Q: The target is a bacterial cupin type-2 domain-containing protein.

Target sequence: MNTKRLTVGKAETHKKGWGEELWIINNDKYCGKLLKFNKGASFSDHYHINKDEAWYVLEGTLELRYYDLANADRLTKVLKKGDVVHIPSSTPHQLVALEASTVIEVSTPHEESDSYRIGKGDSQKK

Starting minibinder: NIKRLERKIKMNEDRLELFEKKANDPDLTDEEQRERYKAKAEAFREGLAKLRKELEEEKKKAQ

In silico complex, binder last:
Amino acid sequence: MNTKRLTVGKAETHKKGWGEELWIINNDKYCGKLLKFNKGASFSDHYHINKDEAWYVLEGTLELRYYDLANADRLTKVLKKGDVVHIPSSTPHQLVALEASTVIEVSTPHEESDSYRIGKGDSQKK
Amino acid sequence: NIKRLERKIKMNEDRLELFEKKANDPDLTDEEQRERYKAKAEAFREGLAKLRKELEEEKKKAQ
Repeated sequence: MNTKRLTVGKAETHKKGWGEELWIINNDKYCGKLLKFNKGASFSDHYHINKDEAWYVLEGTLELRYYDLANADRLTKVLKKGDVVHIPSSTPHQLVALEASTVIEVSTPHEESDSYRIGKGDSQKK
Repeated sequence: NIKRLERKIKMNEDRLELFEKKANDPDLTDEEQRERYKAKAEAFREGLAKLRKELEEEKKKAQ
């Protein structure tokens, strides 16, 4: 029997090398997560074929690393509390936490096979 | 959905072309940066291979 009703529970915790994710929801319509970064940590530069996402910086300071998709220039921007980033599908991106940070992520559904890793990781900035 | 897959393929082809052009730029002298462009191009080739396989499967279903 499939009955949809209001539920109360706890977020799923997903440990990562850079910190952890708290999953609020991931269904066939949308996904919501908290990304909690240890100071100095980053996730790998990557992109998604399907996922369209946005970030809100709840706490901390991060460096966003991305590309100008007209000329392939590598760009950076420091993100602070209140900043929002929209990341359409097929857009390479990386975050480096300059201090312990929390980012709210909302997106279309998340699938593990939809991540295409690029480059060597958090310490390869030039 | 064939049309959706075709749009995604075109977008990712444009991304591949962009990063391949930079990886093969004779004026680029920073070899670490060249390797980063090569890595991006390779990632898009991997994504495109998956998309093209999915498109062929969807076309067979439509027959």

A: Nothing here is measured: every structure and every effect on binding comes from a model.

Q: The first trial is E32→N, in the binder's second helix. E32 has no lasting contact with the target. What happens?

A: Computed binding is essentially unchanged, so the starting design remains the running best. N32 makes no lasting contact either, which probably explains why losing the charge matters so little.

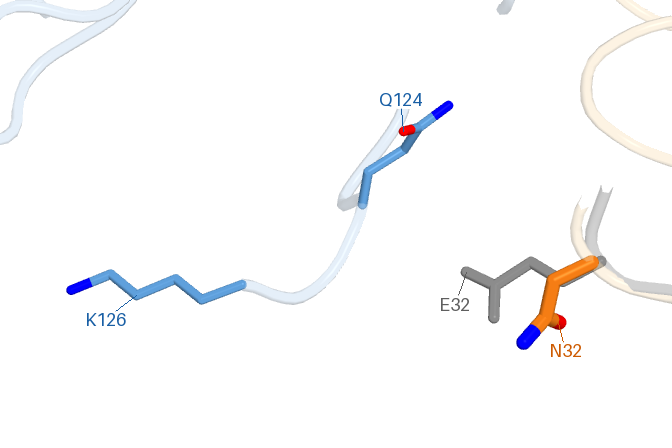
E32→N near target Q124 and K126, with the old side chain gray, the new one orange and target residues blue. Here and below, any dashes link polar atoms that lie close in one sampled model; the text follows the consensus of the predictions, so the two can differ.

Q: Next come F19→L and G47→I. In the first helix, F19 rests against target Y67, L69, A72 and P92. In the second, G47 grazes target Y47, I49 and Y116.

A: The pair scores below the running best. The model cannot place this binder reliably, leaving its contacts unknown. Leucine may underfill the ring's hydrophobic site, or isoleucine may crowd the glycine's.

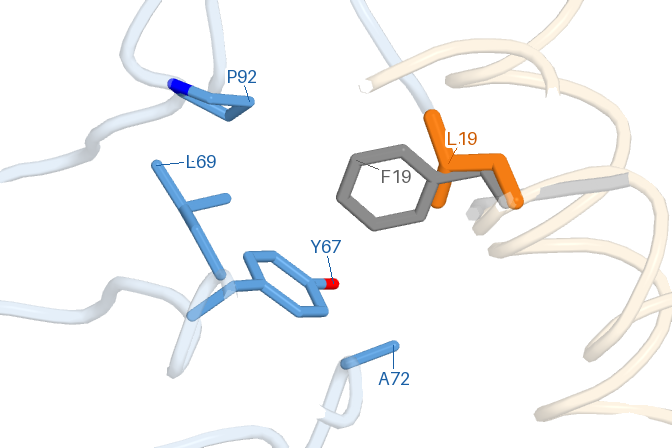
F19→L overlaid on the earlier design's pose, with target Y67, L69, A72 and P92.

Q: What about F19→V at that same hydrophobic site, with E32→L at the position lacking contacts?

A: Predicted binding is worse, and the placement is again uncertain. Since residue 32 seems peripheral, shrinking F19 is the likelier cause, though it is not tested alone.

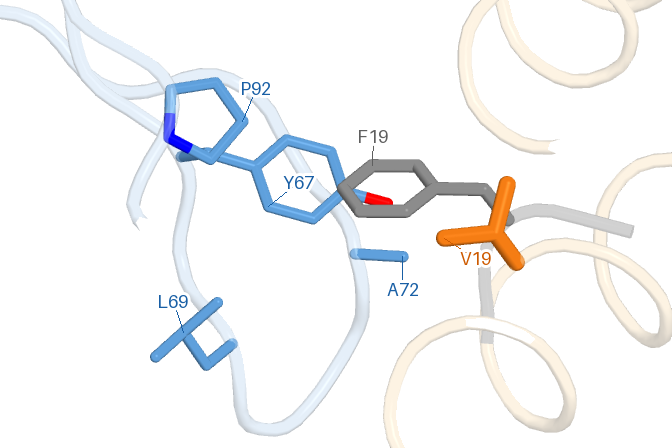
F19→V with target Y67, L69, A72 and P92.

Q: A43→Y and E46→W add rings to the second helix. A43 has a backbone hydrogen bond to target Y47, and E46 lies against target Y116.

A: This design ranks worse, without a dependable binding position. Either ring could be too bulky where the helix runs close to the target.

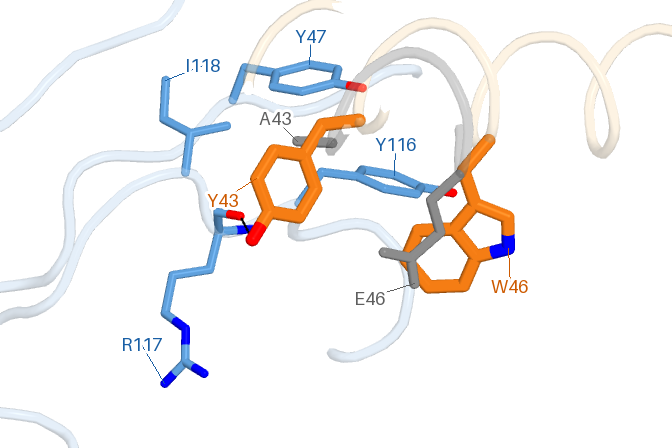
A43→Y and E46→W with target Y47, Y116, R117 and I118.

Q: How does E32→K fare with G47→W? Neither original residue does more than brush the target.

A: Computed binding goes down, and no trustworthy arrangement emerges. Tryptophan may not fit where glycine sat, although the charge reversal could contribute.

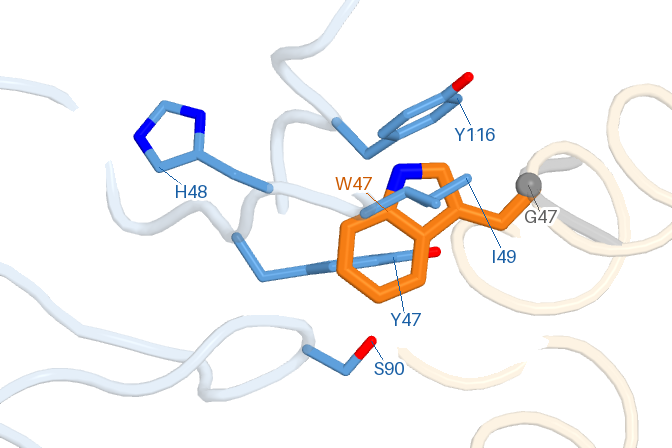
G47→W overlaid on the earlier design's pose, with target Y47, H48, I49, S90 and Y116.

Q: Now L18→R and L51→M. L18, in the first helix, touches target L69, N71 and A72. L51, in the second, touches target I49.

A: They rank about level with the running best and are not kept. R18 leans on target A70 and hydrogen-bonds to the backbone of L69 and A70, while M51 still meets I49. Binder K8 also reaches I49, and binder K22 forms a salt bridge with target D73. The new contacts may simply compensate for those leucine made.

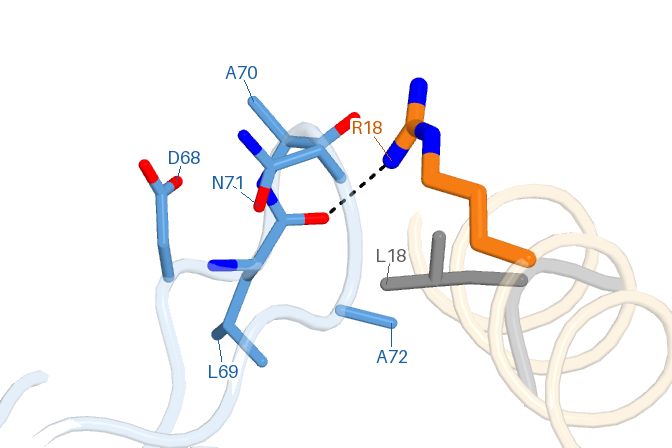
L18→R with target D68, L69, A70, N71 and A72.

Q: The next trial pairs Y37→W with L51→D. Y37, in the second helix, sits against target A72 and hydrogen-bonds to its backbone. L51 covers target I49.

A: The variant is predicted to bind worse, and its position is unclear. Tryptophan lacks tyrosine's hydroxyl, and aspartate is a poor partner for a hydrophobic isoleucine, so either could be responsible.

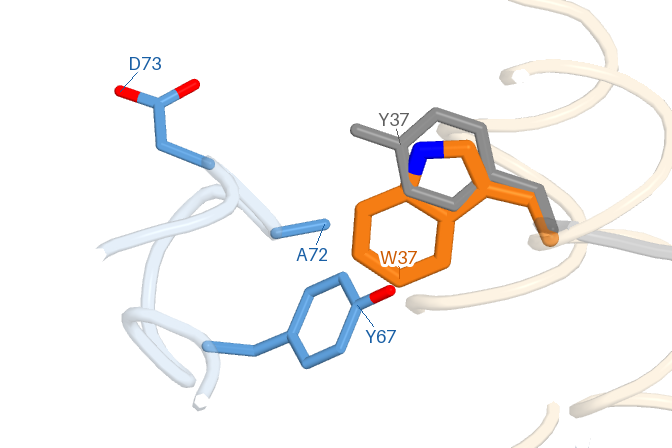
Y37→W overlaid on the earlier design's pose, with target Y67, A72 and D73.

Q: And N12→E with Y37→I? N12, in the first helix, hydrogen-bonds to target S90, and Y37 holds target A72 as before.

A: These score below the running best, with no reliable fit to inspect. Glutamate changes the reach and charge at S90, while isoleucine's side chain cannot hydrogen-bond. The effects can't be separated.

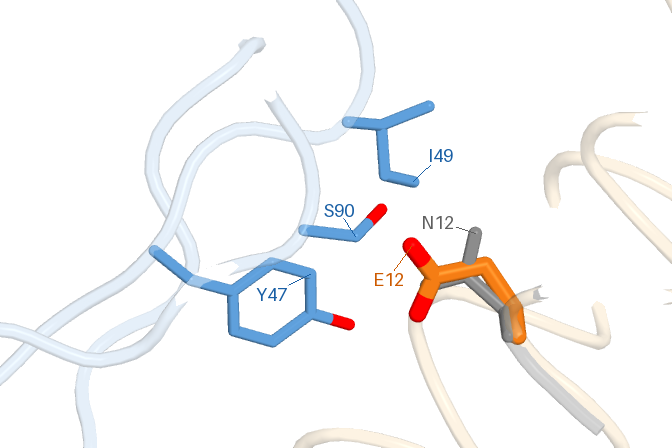
N12→E overlaid on the earlier design's pose, with target Y47, I49 and S90.

Q: F44→L comes alone. This ring in the second helix nestles against target Y47 and P92.

A: Computed binding falls, and the model is unsure where the binder sits. A flat aromatic face probably suits those tyrosine and proline rings better than a smaller, branched side chain.

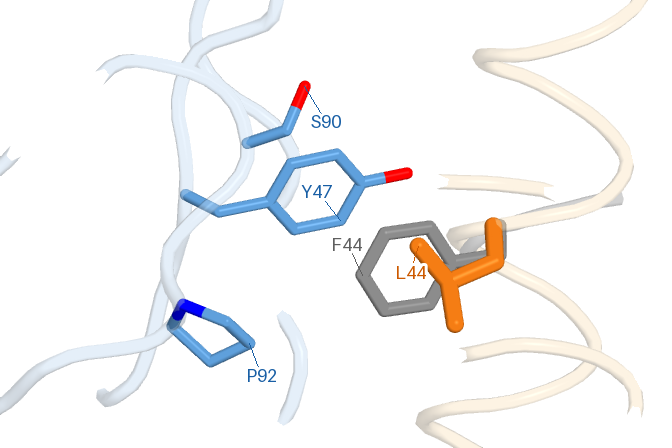
F44→L with target Y47, S90 and P92.

Q: What do L28→F and R36→E do? L28 is in the binder's loop, with no regular target contact. R36, in the second helix, is near the similarly positive target R74.

A: Together they rank better and become the running best. E36 forms a salt bridge with R74, while F28 has no regular contact either. Binder K22 pairs with target D73, and binder K50 loses its hydrogen bond to target S113's backbone. Removing the repulsion plausibly helps, but neither edit is isolated.

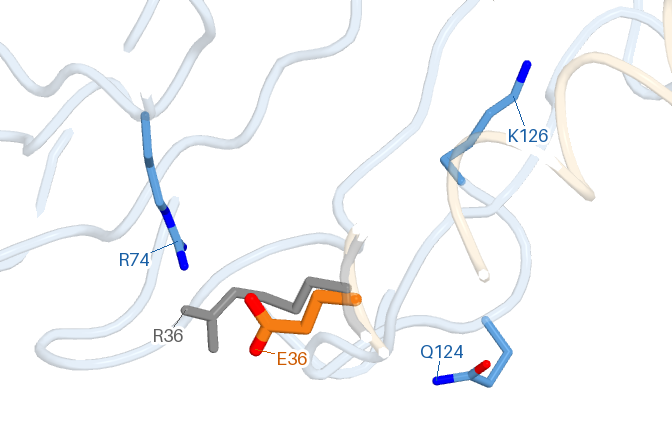
R36→E with target R74, Q124 and K126.

Q: On that design comes K50→I, in the second helix. The lysine now only skims target S113 and Y116.

A: It scores below the running best. I50 does settle against Y116, so the contacts don't explain the decline.

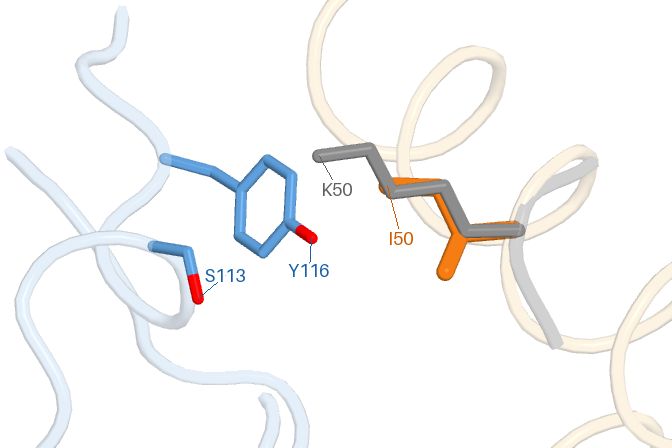
K50→I with target S113 and Y116.

Q: Then K40→V and G47→P, both in the second helix. K40 forms a salt bridge with target D45, hydrogen-bonds to Y67 and lies along Y67 and I118. G47 has only glancing contacts.

A: The ranking hardly moves, and neither edit is carried forward. V40 touches Y67 and I118 without the polar bonds, and P47 meets target I49 and Y116. Binder R15 and F19 pick up contact with target S90 and L69, respectively. However, F19 and F44 leave target P92, and the K22 salt bridge disappears. Gains and losses may cancel.

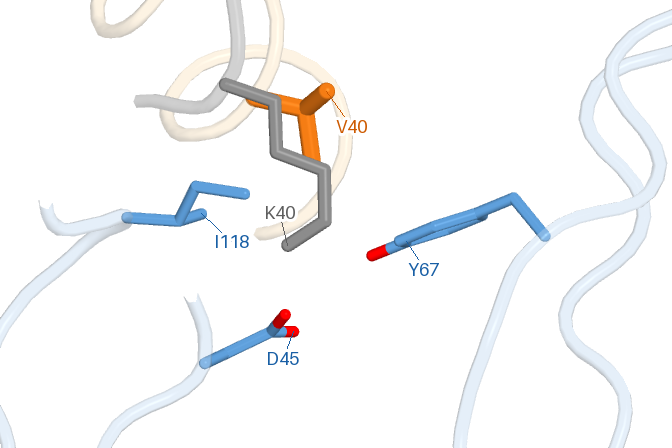
K40→V with target D45, Y67 and I118.

Q: Suppose G47→P comes with K22→M instead? K22, in the first helix, touches target A72 and pairs with D73.

A: Predicted binding weakens, and the placement becomes doubtful. Methionine cannot form that salt bridge, and proline can strain a helix, but neither is singled out.

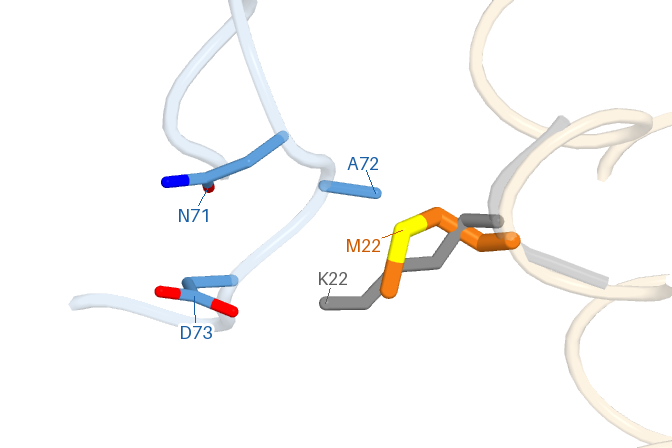
K22→M with target N71, A72 and D73.

Q: R15→Q and L18→F both change the first helix. R15 lies along target L69 and hydrogen-bonds to S90's backbone. L18 touches target L69, N71 and A72.

A: This variant ranks far worse, with no credible binding position. Glutamine may be too short to span L69 and S90, or the rigid ring may sit badly where leucine and flexible arginine seem tolerated.

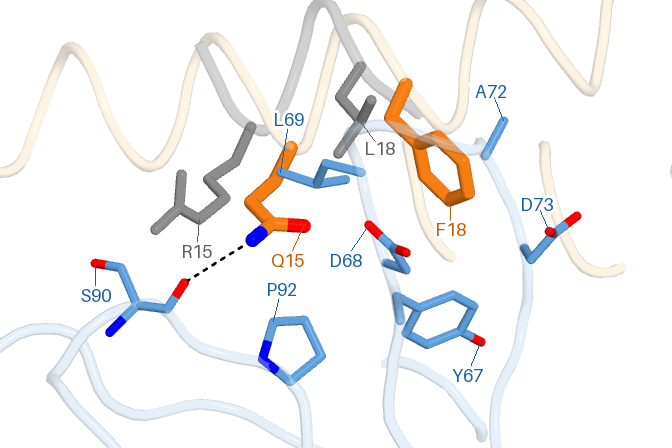
L18→F and R15→Q with target Y67, D68, L69, A72, D73, S90 and P92.

Q: What about K40→V alone, replacing the lysine that touches target D45, Y67 and I118?

A: It is predicted to bind far better and becomes the running best. V40 keeps contact with Y67 and I118 but gives up the polar bonds. Binder K8 gains a hydrogen bond to target I49's backbone, L18 reaches A70, and F19 gains contact with L69 while leaving P92. The K22 and E36 salt bridges vanish.

A compact hydrophobic side chain probably suits this spot, since shielding lysine from water can cost more than its bonds repay. The earlier pairing suggests that G47→P cancelled this benefit.

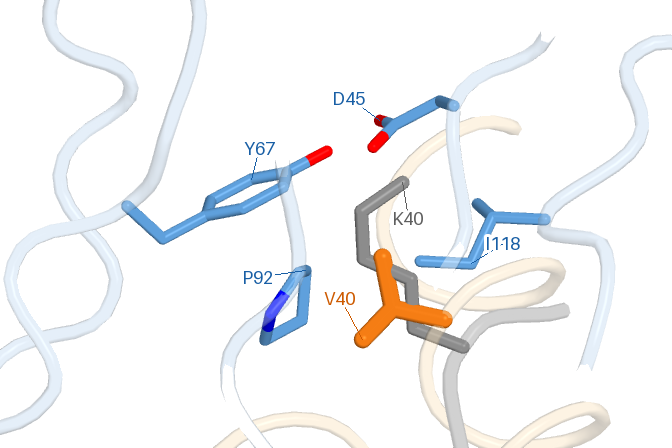
K40→V with target D45, Y67, P92 and I118.

Q: Next is K8→E, in the first helix, where the lysine now hydrogen-bonds to target I49's backbone.

A: Computed binding goes down, so the edit is dropped. E8 scarcely reaches I49, and binder L18, Y37 and F44 lose contact with target A70, Y67 and S90, respectively. Glutamate cannot donate a hydrogen bond to a backbone carbonyl, which may loosen the wider fit.

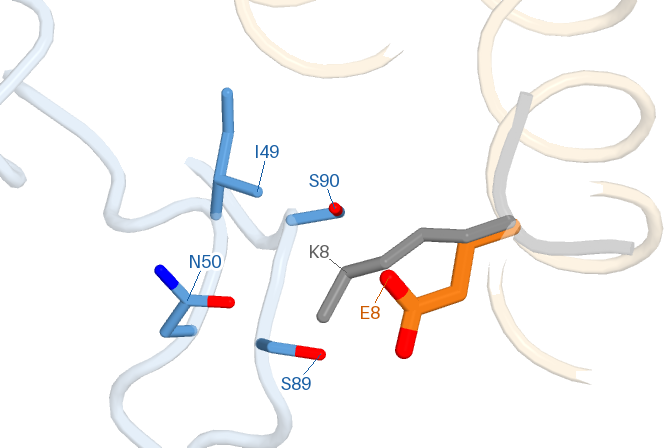
K8→E with target I49, N50, S89 and S90.

Q: Which design is best overall?

A: The one carrying L28→F, R36→E and K40→V. It ranks far better than the start, and its interface is predicted with confidence.

Final sequence: NIKRLERKIKMNEDRLELFEKKANDPDFTDEEQREEYKAVAEAFREGLAKLRKELEEEKKKAQ

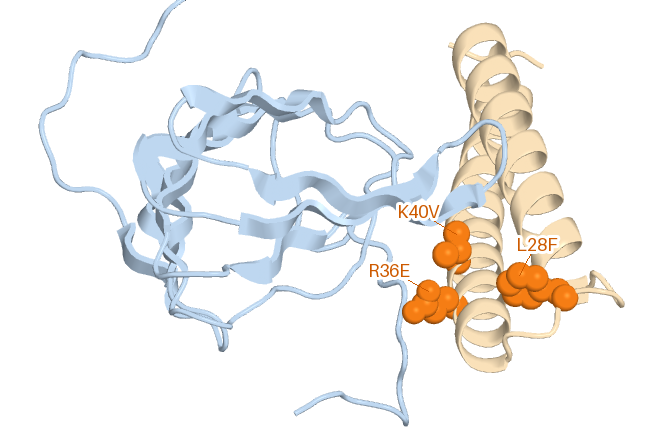
The final complex, with the target pale blue, the binder pale orange and side chains changed from the start as orange spheres.

Q: What does this target want from a binder?

A: The predictions favor a largely hydrophobic interface with a few well-placed hydrogen bonds. Single edits give the clearest evidence: valine at binder position 40 against target Y67 and I118, an aromatic ring at 44 against Y47 and P92, and a donor such as lysine at 8 for I49's backbone. They also favor lysine over isoleucine at 50.

Paired edits more tentatively support keeping binder F19 and Y37 around target Y67 and A72, N12 and R15 at target S90, and leucine or methionine at 51 against target I49. Avoiding positive charge at 36, beside target R74, looks useful too.

The predictions discourage bulky replacements at binder positions 43, 46 and 47, and proline at 47. Nor do they favor preserving salt bridges for their own sake: the largest computed gain comes while giving them up.